# Shaping an antibody against a bacterial toxin 34 domain-containing protein

Target, from Oscillatoriales (possibly one domain of the protein): MPSPGNQADTEIVAQAHALIQAGQAPTMRDALKILMQEAKRNRDMERQQRIKATQKAKDCRRSRQSHDKK

Starting antibody Fv: VH: EVQLVESGPALVKPTQTLTLTCSFSGFSASNPRVRLSWIRQPPGKALEWLALIYLGTSTNYITYSSSLKTRLTISKDTSKSQVVLTMTNMDPVDTATYYCARMLDIEELDILIFDLWGRGTLVTVSS VL: QPVLTQPPSASGTPGQRVTISCSGSSSNIGSYGVSWYQQVPGTAPKLLIYGNSNRPSGVPDRFSGSKSATSASLAISGLQSEDEADYYCAAEDEDTFYYQVFGGGTKLTVL

A model of the two together, with the target as the first chain:
């Protein structure tokens, strides 16, 4: 279900962490880019939107230091 | 002291394969936010990003510019602190200065930057 | 053609303020931070501005950057002869998945 503002999608985050743990990406940014490339190849527009929201939620806010929540 | 030094041939004939080496020193290759990229610049023209490779041993993460992907191969030899770029089927339009640059991922600002550049090496492609 | 559009040239006299624009789209400047690089003729590029407006150590505060919507601007106040160089904007682009796309560059002449 949608939440207020840009928020990380917990399923997308878990999938990105799995890529990092498998040695397929060195950082969350790289893992999310891999997931987005796959979503675009599959023409999965809903998943693309979820990934984009996750990309913007914690890493794209210029006024925050590193973590907004745990 | 952090350094990046490009090496390779100054002259290549059309259809030949270009091989460039970037020797790096003075920074940790284990940091997952540090990458090495190749960028080229034809004389009097704009910078063009070519490829990126993660230097650490935990993953073999590589990306290429989509327009040149079929002609590019990037690899690393961490024991020699070197990255190698190979570009096939060279053409006179590929004449450029080729730069090796360190790319940093600054997570706090959600940006990628080239904070250190080699001096570049001019490659001329001519009959 | 470069993905990011810059004027090919700009000029000013010592002491003036000049600005260099960089026009992009929602897939790059609209979504990602902008960096600026200075290239003095015959040398490699050097990082000048990152994250739209931050200056690395050693860059004078007369250099400033800003972003609005899908455009970015580099401003140089108190123009000096040593500022004569080529200036490039750069950003990540989500449509091509490029970690960096560059503007076409602006040659700044100090009169």
């Amino acid at each position: 279900m949608p939440s207020p503002g840009n928020q990380a999608d917990t399923e997308i985050v878990a999938q990105a962490h799995a890529l990092i743990q498998a040695g397929q990406a060195p950082t969350m940014r790289d893992a999310l880019k891999i997931l987005m490339q796959e979503a675009k190849r599959n023409r999965d527009m809903e998943r693309q939107q979820r990934i984009k929201a996750t990309q913007k939620a914690k890493d794209c806010r210029r006024s925050r230091q590193s973590h907004d929540k745990k | 002291e952090v350094q990046l030094v490009e090496s390779g041939p100054a002259l290549v004939k059309p259809t030949q394969t270009l091989t460039l080496t970037c020797s790096f020193s003075g920074f940790s290759a284990s940091n997952p936010r540090v990458r090495l990229s190749w960028i080229r610049q034809p004389p009097g023209k704009a910078l063009e990003w070519l490829a990126l490779i993660y230097l650490g041993t935990s993953t073999n993460y590589i990306t290429y510019s989509s327009s040149l992907k079929t002609r590019l191969t990037i690899s690393k030899d961490t024991s020699k602190s070197q990255v190698v770029l190979t570009m096939t089927n060279m053409d006179p339009v590929d004449t450029a200065t080729y730069y090796c640059a360190r790319m940093l991922d600054i997570e706090e600002l959600d940006i990628l930057i080239f904070d250190l550049w080699g001096r570049g090496t001019l490659v001329t492609v001519s009959s | 053609q470069p993905v990011l559009t810059q004027p090919p040239s700009a000029s000013g006299t010592p002491g003036q303020r000049v600005t260099i624009s960089c026009s992009g789209s929602s897939s790059n400047i609209g979504s990602y931070g902008v960096s600026w690089y200075q290239q003095v003729p015959g040398t490699a590029p050097k990082l000048l501005i990152y994250g739209n407006s931050n200056r690395p150590s050693g860059v004078p505060d007369r250099f400033s950057g800003s972003k609005s919507a899908t455009s970015a601007s580099l401003a140089i106040s108190g123009l000096q002869s040593e500022d004569e160089a080529d200036y490039y904007c750069a950003a990540e682009d989500e449509d091509t998945f490029y970690y960096q796309v560059f503007g076409g560059g602006t040659k700044l002449t100090v009169l």

The site joins a target loop around Pro26 to a helical surface rich in positive charge, including Arg29, Lys33, Lys40, Lys52 and Lys56, with acidic Asp30 among them. Binder residues are marked HC (heavy chain) or LC (light chain) and numbered sequentially along each chain; unmarked residues are the target's.

All structures and binding effects here are computed predictions, not experimental findings. Each design is made from the best so far, the incumbent.

## 1. HC Ile111Val and LC Tyr32Trp

HC Ile111 in CDR-H3 grazes Arg29, while LC Tyr32 in CDR-L1 has no lasting contact. If the binder carried both mutations, would binding get stronger?

Yes, it is predicted to, and this design becomes the incumbent. The valine still grazes Arg29 and HC Leu112 loosens there, but the tryptophan lies against Lys52, Gln55 and Lys56. Its larger ring plausibly covers their side-chain carbons, though neither mutation is tested alone.

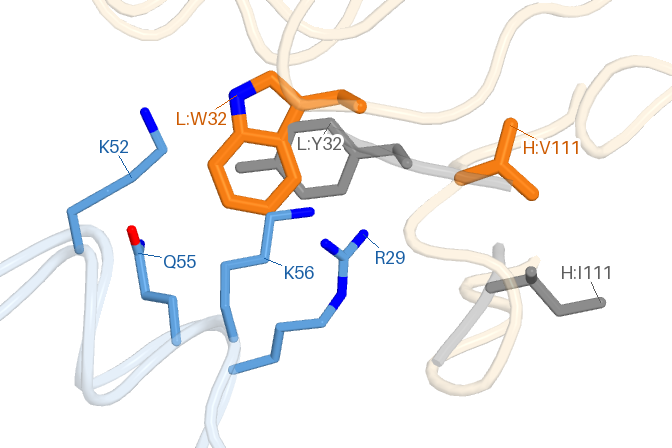
LC Tyr32Trp and HC Ile111Val, old side chains gray and new orange, with target Arg29, Lys52, Gln55 and Lys56 in blue. Only one of the repeated predictions is pictured each time, with dashes for its possible hydrogen bonds; the text counts only contacts that most of the models share.

## 2. HC Tyr54Gly, HC Thr59Ser and HC Leu112Ile

In CDR-H2, HC Tyr54 rests on Pro26, and HC Thr59 on Gly23 and Pro26. HC Leu112 in CDR-H3 brushes Arg29 and Lys33. Do these mutations weaken binding?

No, predicted binding is about unchanged, and the incumbent stays. Glycine loses contact, serine skims the loop and isoleucine brushes Arg29. The HC Tyr54 ring therefore seems dispensable.

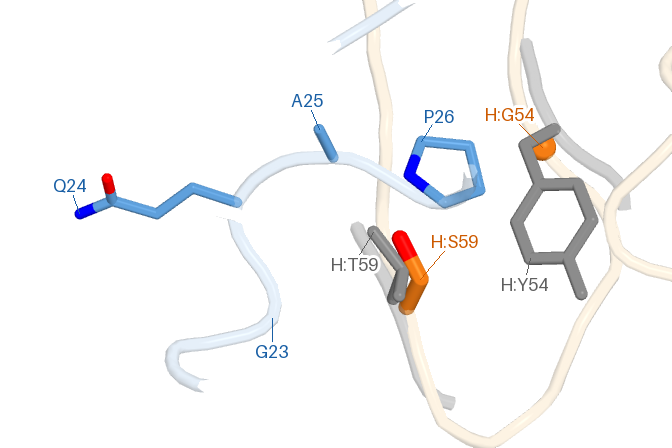
HC Thr59Ser and HC Tyr54Gly beside target Gly23 to Pro26.

## 3. HC Pro32Thr, HC Tyr54Leu and LC Asp95Ile

HC Pro32 in CDR-H1 and HC Tyr54 both meet Pro26; LC Asp95 in CDR-L3 forms a salt bridge with Lys40. Briefly, what happens to binding?

It is predicted to suffer badly, and the design is dropped. No reliable pose emerges, so contacts cannot explain why. Losing proline's rigidity or the charge pair could contribute.

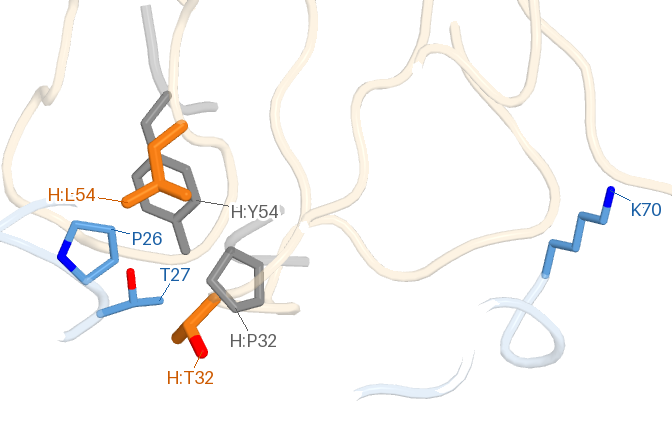
HC Pro32Thr and HC Tyr54Leu with target Pro26, Thr27 and Lys70.

## 4. HC Thr59Pro, HC Leu112Glu and HC Phe114Val

HC Thr59 meets Gly23 and Pro26, HC Leu112 brushes Arg29 and Lys33, and HC Phe114 in CDR-H3 has no stable contact. What do these mutations do to binding?

They enhance predicted binding, and all are carried forward. Proline fits along Gly23 to Pro26, glutamate pairs with Arg29, and valine stays out of contact. HC Asp105 also gains a hydrogen bond to Thr27. The closer fit and new salt bridge probably outweigh placing glutamate near Asp30.

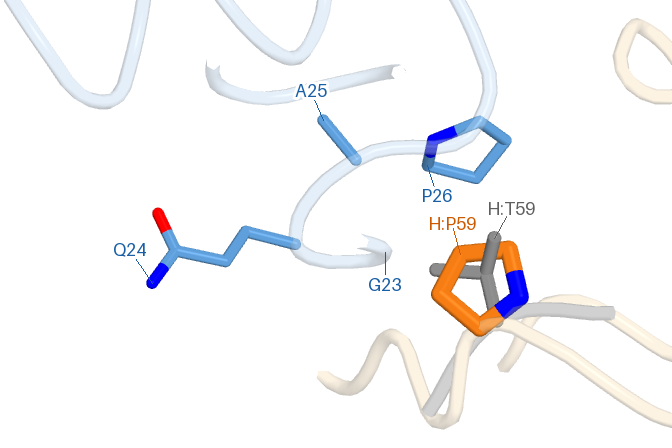
HC Thr59Pro beside target Gly23 to Pro26.

## 5. HC Asn31Thr, HC Tyr61Phe and HC Asp105Pro

HC Asn31 in CDR-H1 has no regular partner. HC Tyr61 in CDR-H2 covers Ala25, Pro26, Asp30 and Ile34, while HC Asp105 in CDR-H3 bonds with Thr27 and Arg29. Would these mutations help or hurt?

Neither, really, in the prediction, so the incumbent stands. Phenylalanine keeps Pro26 and Asp30, proline only grazes Arg29, and HC Pro32 leaves Pro26. Relieving repulsion between HC Asp105 and Asp30 may offset the losses.

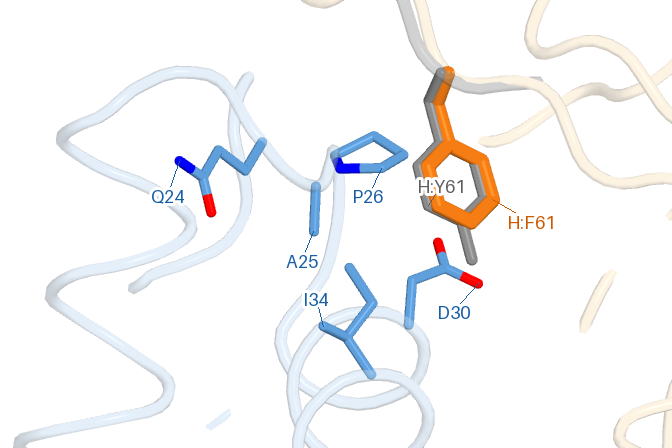
HC Tyr61Phe with target Ala25, Pro26, Asp30 and Ile34.

## 6. HC Val111Ile, LC Ser31Asp and LC Trp32Tyr

HC Val111 grazes Arg29. In CDR-L1, LC Ser31 hydrogen-bonds with Lys52 and Lys56, and LC Trp32 leans on Gln55. With these mutations, would binding get stronger?

No, modelled binding stays about the same, and none is kept. Tyrosine touches only lightly, but aspartate pairs with Lys52, and HC Ile111 and HC Asp110 bond with Arg29. These polar gains may compensate for the smaller ring.

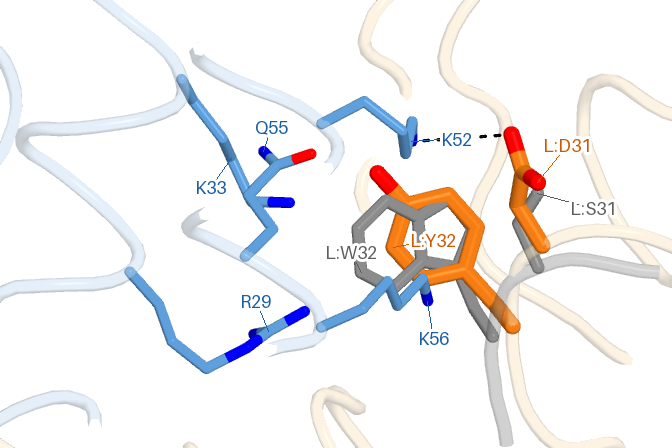
LC Trp32Tyr and LC Ser31Asp with target Arg29, Lys33, Lys52, Gln55 and Lys56.

## 7. HC Tyr54Arg and HC Glu108Asn

HC Tyr54 rests on Pro26, and HC Glu108 in CDR-H3 just reaches Lys58. Does this pair make a weaker binder?

Yes, a far weaker one by prediction, and it is discarded. Arginine still meets Pro26 and asparagine has no partner, but the pose shifts and HC Pro59 leaves Ala25 and Pro26. Both mutations make the binder more positive, which probably suits this basic site poorly.

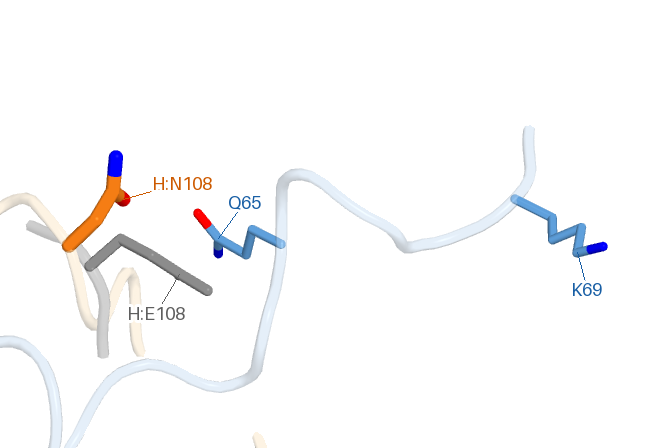
HC Glu108Asn with target Gln65 and Lys69.

## 8. HC Asn31Val and HC Pro59Ile

HC Asn31 has no lasting contact, while HC Pro59 lines Gly23 to Pro26. In brief, what is the effect on binding?

Essentially none is predicted, and the incumbent remains. Valine finds no partner, and isoleucine holds Gly23 and Pro26. Another nonpolar side chain can apparently stand in for proline.

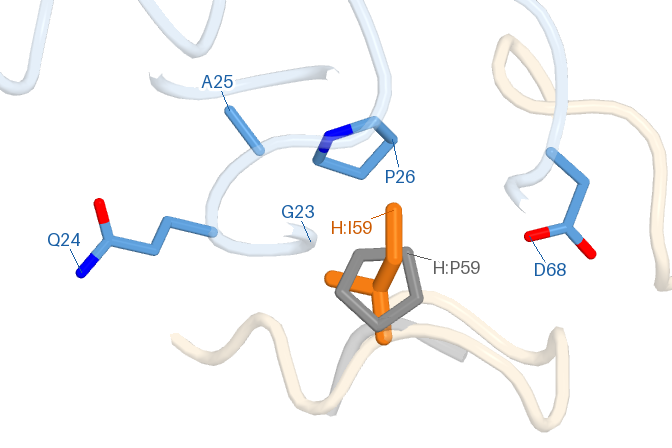
HC Pro59Ile with target Gly23 to Pro26 and Asp68.

## 9. HC Tyr54Lys, LC Ser31Gly and LC Tyr99Val

HC Tyr54 meets Pro26, and LC Ser31 bonds with Lys52 and Lys56. LC Tyr99 in CDR-L3 hydrogen-bonds to Asp30 and lies against Lys33. What do these mutations do to binding?

They severely impair computed binding and are dropped. The pose is too uncertain to read contacts from. Added positive charge and lost hydrogen-bonding groups are possible causes.

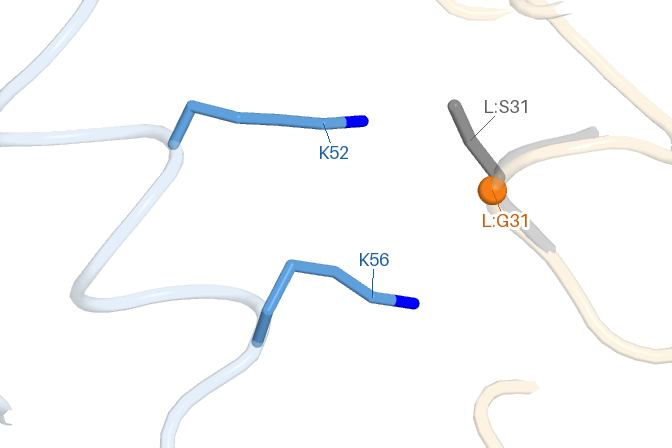
LC Ser31Gly, laid onto the incumbent's pose, with target Lys52 and Lys56.

## 10. HC Arg33Phe, HC Glu112Pro and LC Trp32Phe

HC Arg33 in CDR-H1 hydrogen-bonds to the Asp68 backbone, HC Glu112 pairs with Arg29, and LC Trp32 leans on Gln55. Would these mutations help or hurt?

They are predicted to hurt greatly, so the incumbent stays. In a shifted pose, HC Phe33 meets Thr27, proline meets Arg29, and LC Phe32 loses contact. New hydrogen bonds elsewhere apparently cannot replace the salt bridges lost from HC Glu112 to Arg29 and from HC Arg35 to Asp30.

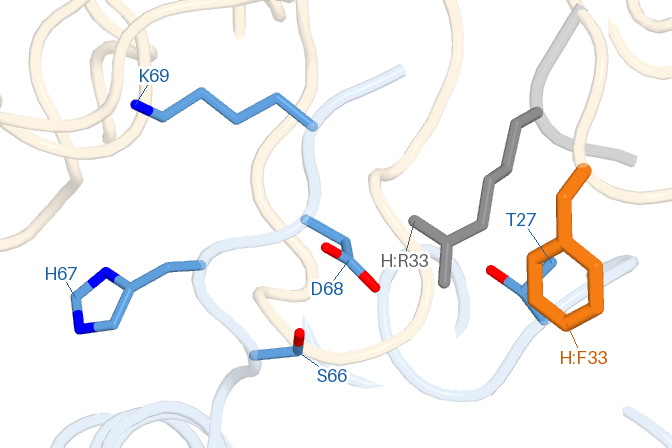
HC Arg33Phe with target Thr27 and Ser66 to Lys69.

## 11. HC Tyr61Ser, LC Phe97Pro and LC Tyr99His

HC Tyr61 spans Ala25, Pro26, Asp30 and Ile34. In CDR-L3, LC Phe97 covers Met36, Gln37 and Lys40, and LC Tyr99 holds Asp30 and Lys33. If the binder carried these mutations, would binding strengthen?

No, it is expected to weaken instead, and the design is set aside. Serine and histidine lose contact, proline keeps only Gln37, and the HC Glu112 salt bridge breaks. The smaller side chains probably leave too much surface uncovered.

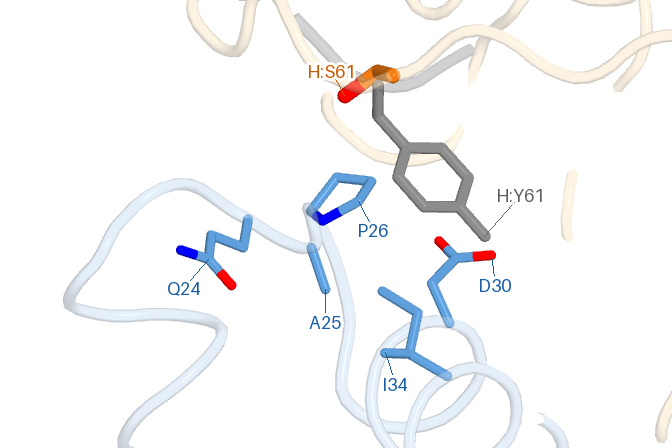
HC Tyr61Ser with target Ala25, Pro26, Asp30 and Ile34.

## 12. HC Arg33Lys, HC Tyr61Phe and HC Glu107Gln

HC Arg33 bonds to Asp68, HC Tyr61 spans loop and helix, and HC Glu107 in CDR-H3 lies against Arg29. Do these mutations weaken the binder?

No, predicted binding is much the same, and the incumbent holds. Lysine grazes Thr27 and Asp68, phenylalanine keeps Pro26 and Asp30, and glutamine meets Arg29 and Arg64. Added packing, including LC Trp32 on Lys52, may balance a lost HC Glu112 salt bridge.

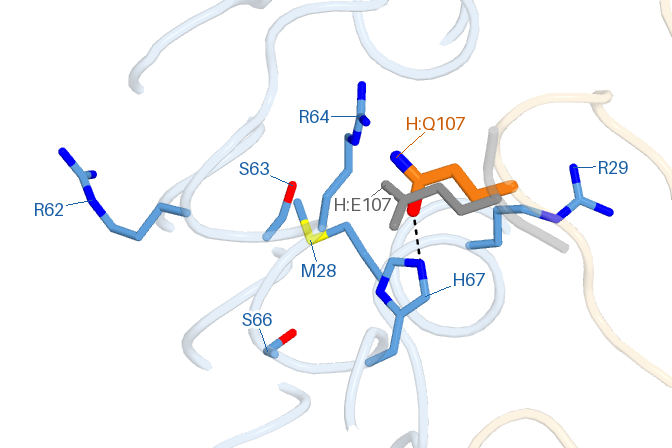
HC Glu107Gln with target Met28, Arg29 and Arg62 to Arg64.

## 13. HC Tyr54Phe and LC Glu92Asp

HC Tyr54 rests on Pro26, and LC Glu92 in CDR-L3 pairs with Arg29 and Lys33. Briefly, how does binding respond?

Modelled binding is impaired, and neither mutation is kept. Both new residues retain their partners, so their own contacts do not explain it. HC Asp105 loses its salt bridge to Arg29 and HC Glu107 its packing there, perhaps because the shorter acid repositions that arginine.

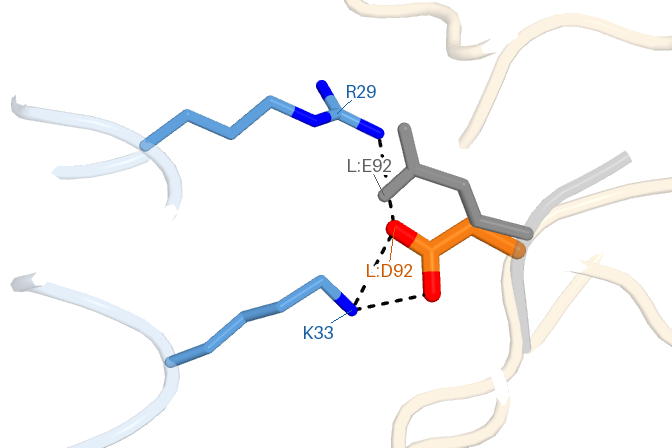
LC Glu92Asp with target Arg29 and Lys33.

## 14. HC Tyr61Arg and LC Tyr99Trp

Both tyrosines meet Asp30, HC Tyr61 by packing and LC Tyr99 by a hydrogen bond. What does replacing them do to binding?

It sharply impairs predicted binding, leaving the incumbent in place. Arginine pairs with Asp30 and touches Ile34, but tryptophan loses contact and HC Pro59 lifts from much of the loop. A new salt bridge seemingly cannot repay the lost fit.

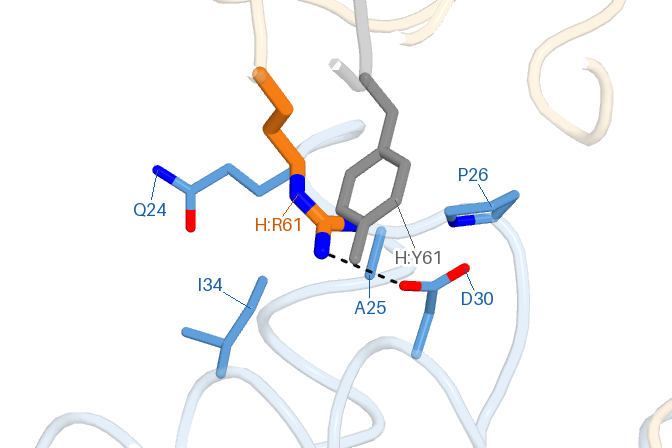
HC Tyr61Arg with target Ala25, Pro26, Asp30 and Ile34.

## 15. HC Tyr54Ser, HC Asp105Gln and LC Ser31Asp

HC Tyr54 rests on Pro26, HC Asp105 bonds with Thr27 and Arg29 close to Asp30, and LC Ser31 bonds with Lys52 and Lys56. Would these mutations help or hurt?

They help, by prediction, giving a new incumbent. Glutamine keeps the Thr27 hydrogen bond and Arg29 packing, giving up a salt bridge but removing a negative charge near Asp30. Aspartate pairs with Lys52 and lies against Lys56, and LC Glu94 gains a hydrogen bond to Gln55. Better-placed charge probably outweighs looser Pro26 contact by the serine and HC Pro59.

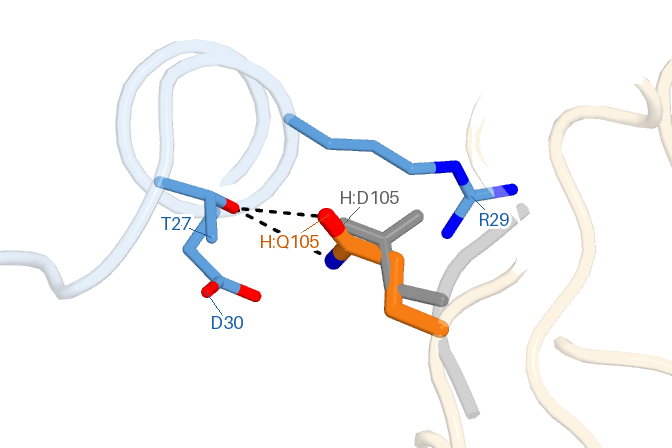
HC Asp105Gln with target Thr27, Arg29 and Asp30.

## 16. HC Tyr61Leu, LC Glu94Asp and LC Tyr99Phe

HC Tyr61 covers Pro26, Asp30 and Ile34. In CDR-L3, LC Glu94 reaches Met36, Lys52 and Gln55, and LC Tyr99 holds Asp30 and Lys33. With these mutations, would binding get stronger?

No, it is predicted to weaken, and they are dropped. The pose shifts and leucine loses Ile34. Aspartate keeps Lys52 but trades Met36 and Gln55 for a backbone hydrogen bond with Lys40, while phenylalanine keeps only Lys33. Shorter reach and the missing hydroxyl are plausible causes.

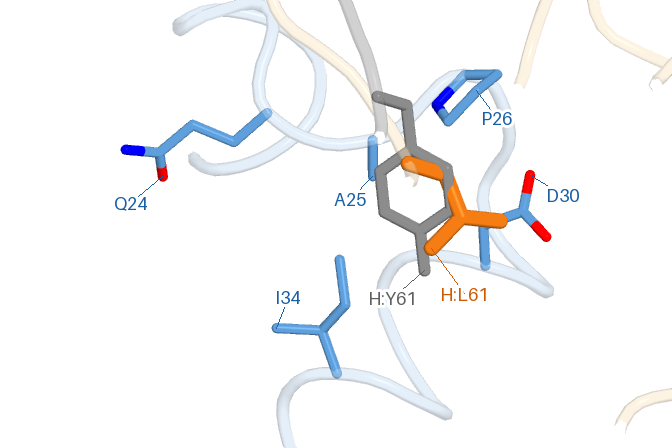
HC Tyr61Leu with target Ala25, Pro26, Asp30 and Ile34.

## What this target wants

Design 15, which inherits the mutations of designs 1 and 4, is the overall best and is predicted to bind far better than the start.

Its sequence: VH: EVQLVESGPALVKPTQTLTLTCSFSGFSASNPRVRLSWIRQPPGKALEWLALISLGTSPNYITYSSSLKTRLTISKDTSKSQVVLTMTNMDPVDTATYYCARMLQIEELDVEIVDLWGRGTLVTVSS VL: QPVLTQPPSASGTPGQRVTISCSGSSSNIGDWGVSWYQQVPGTAPKLLIYGNSNRPSGVPDRFSGSKSATSASLAISGLQSEDEADYYCAAEDEDTFYYQVFGGGTKLTVL

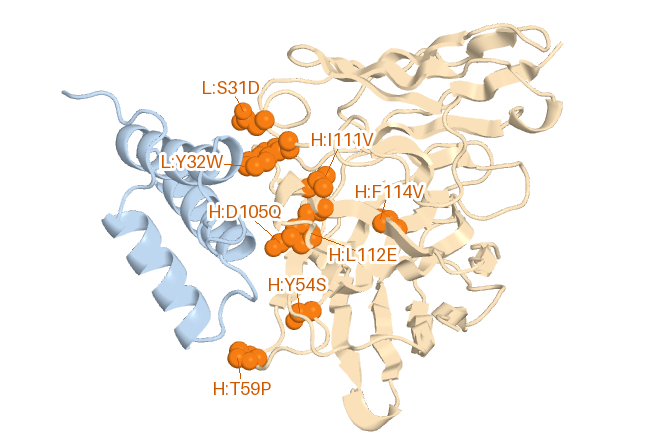
The final complex, target pale blue and binder pale orange, with side chains that differ from the start as orange spheres.

The predictions favor acids facing the basic helices: HC Glu112 at Arg29, LC Glu92 at Arg29 and Lys33, LC Asp95 at Lys40, and LC Asp31 and LC Glu94 at Lys52. Around Asp30, the favored arrangement is basic HC Arg35 and neutral, polar HC Gln105.

They also favor aromatic cover: tyrosine or phenylalanine at HC 61 over Pro26 and Asp30, LC Trp32 on Gln55, LC Phe97 on Lys33 and Gln37, and LC Tyr99 bonding to Asp30. Against the loop, HC 59 accepts proline or isoleucine, and HC 54 can be small.

Predicted binding falls in designs that put positive charge at HC 54, remove the HC 61 ring, replace LC Tyr99, or shorten LC Glu92 or LC Glu94. These changes look best avoided, though each comes with other mutations, so its individual cost remains an inference.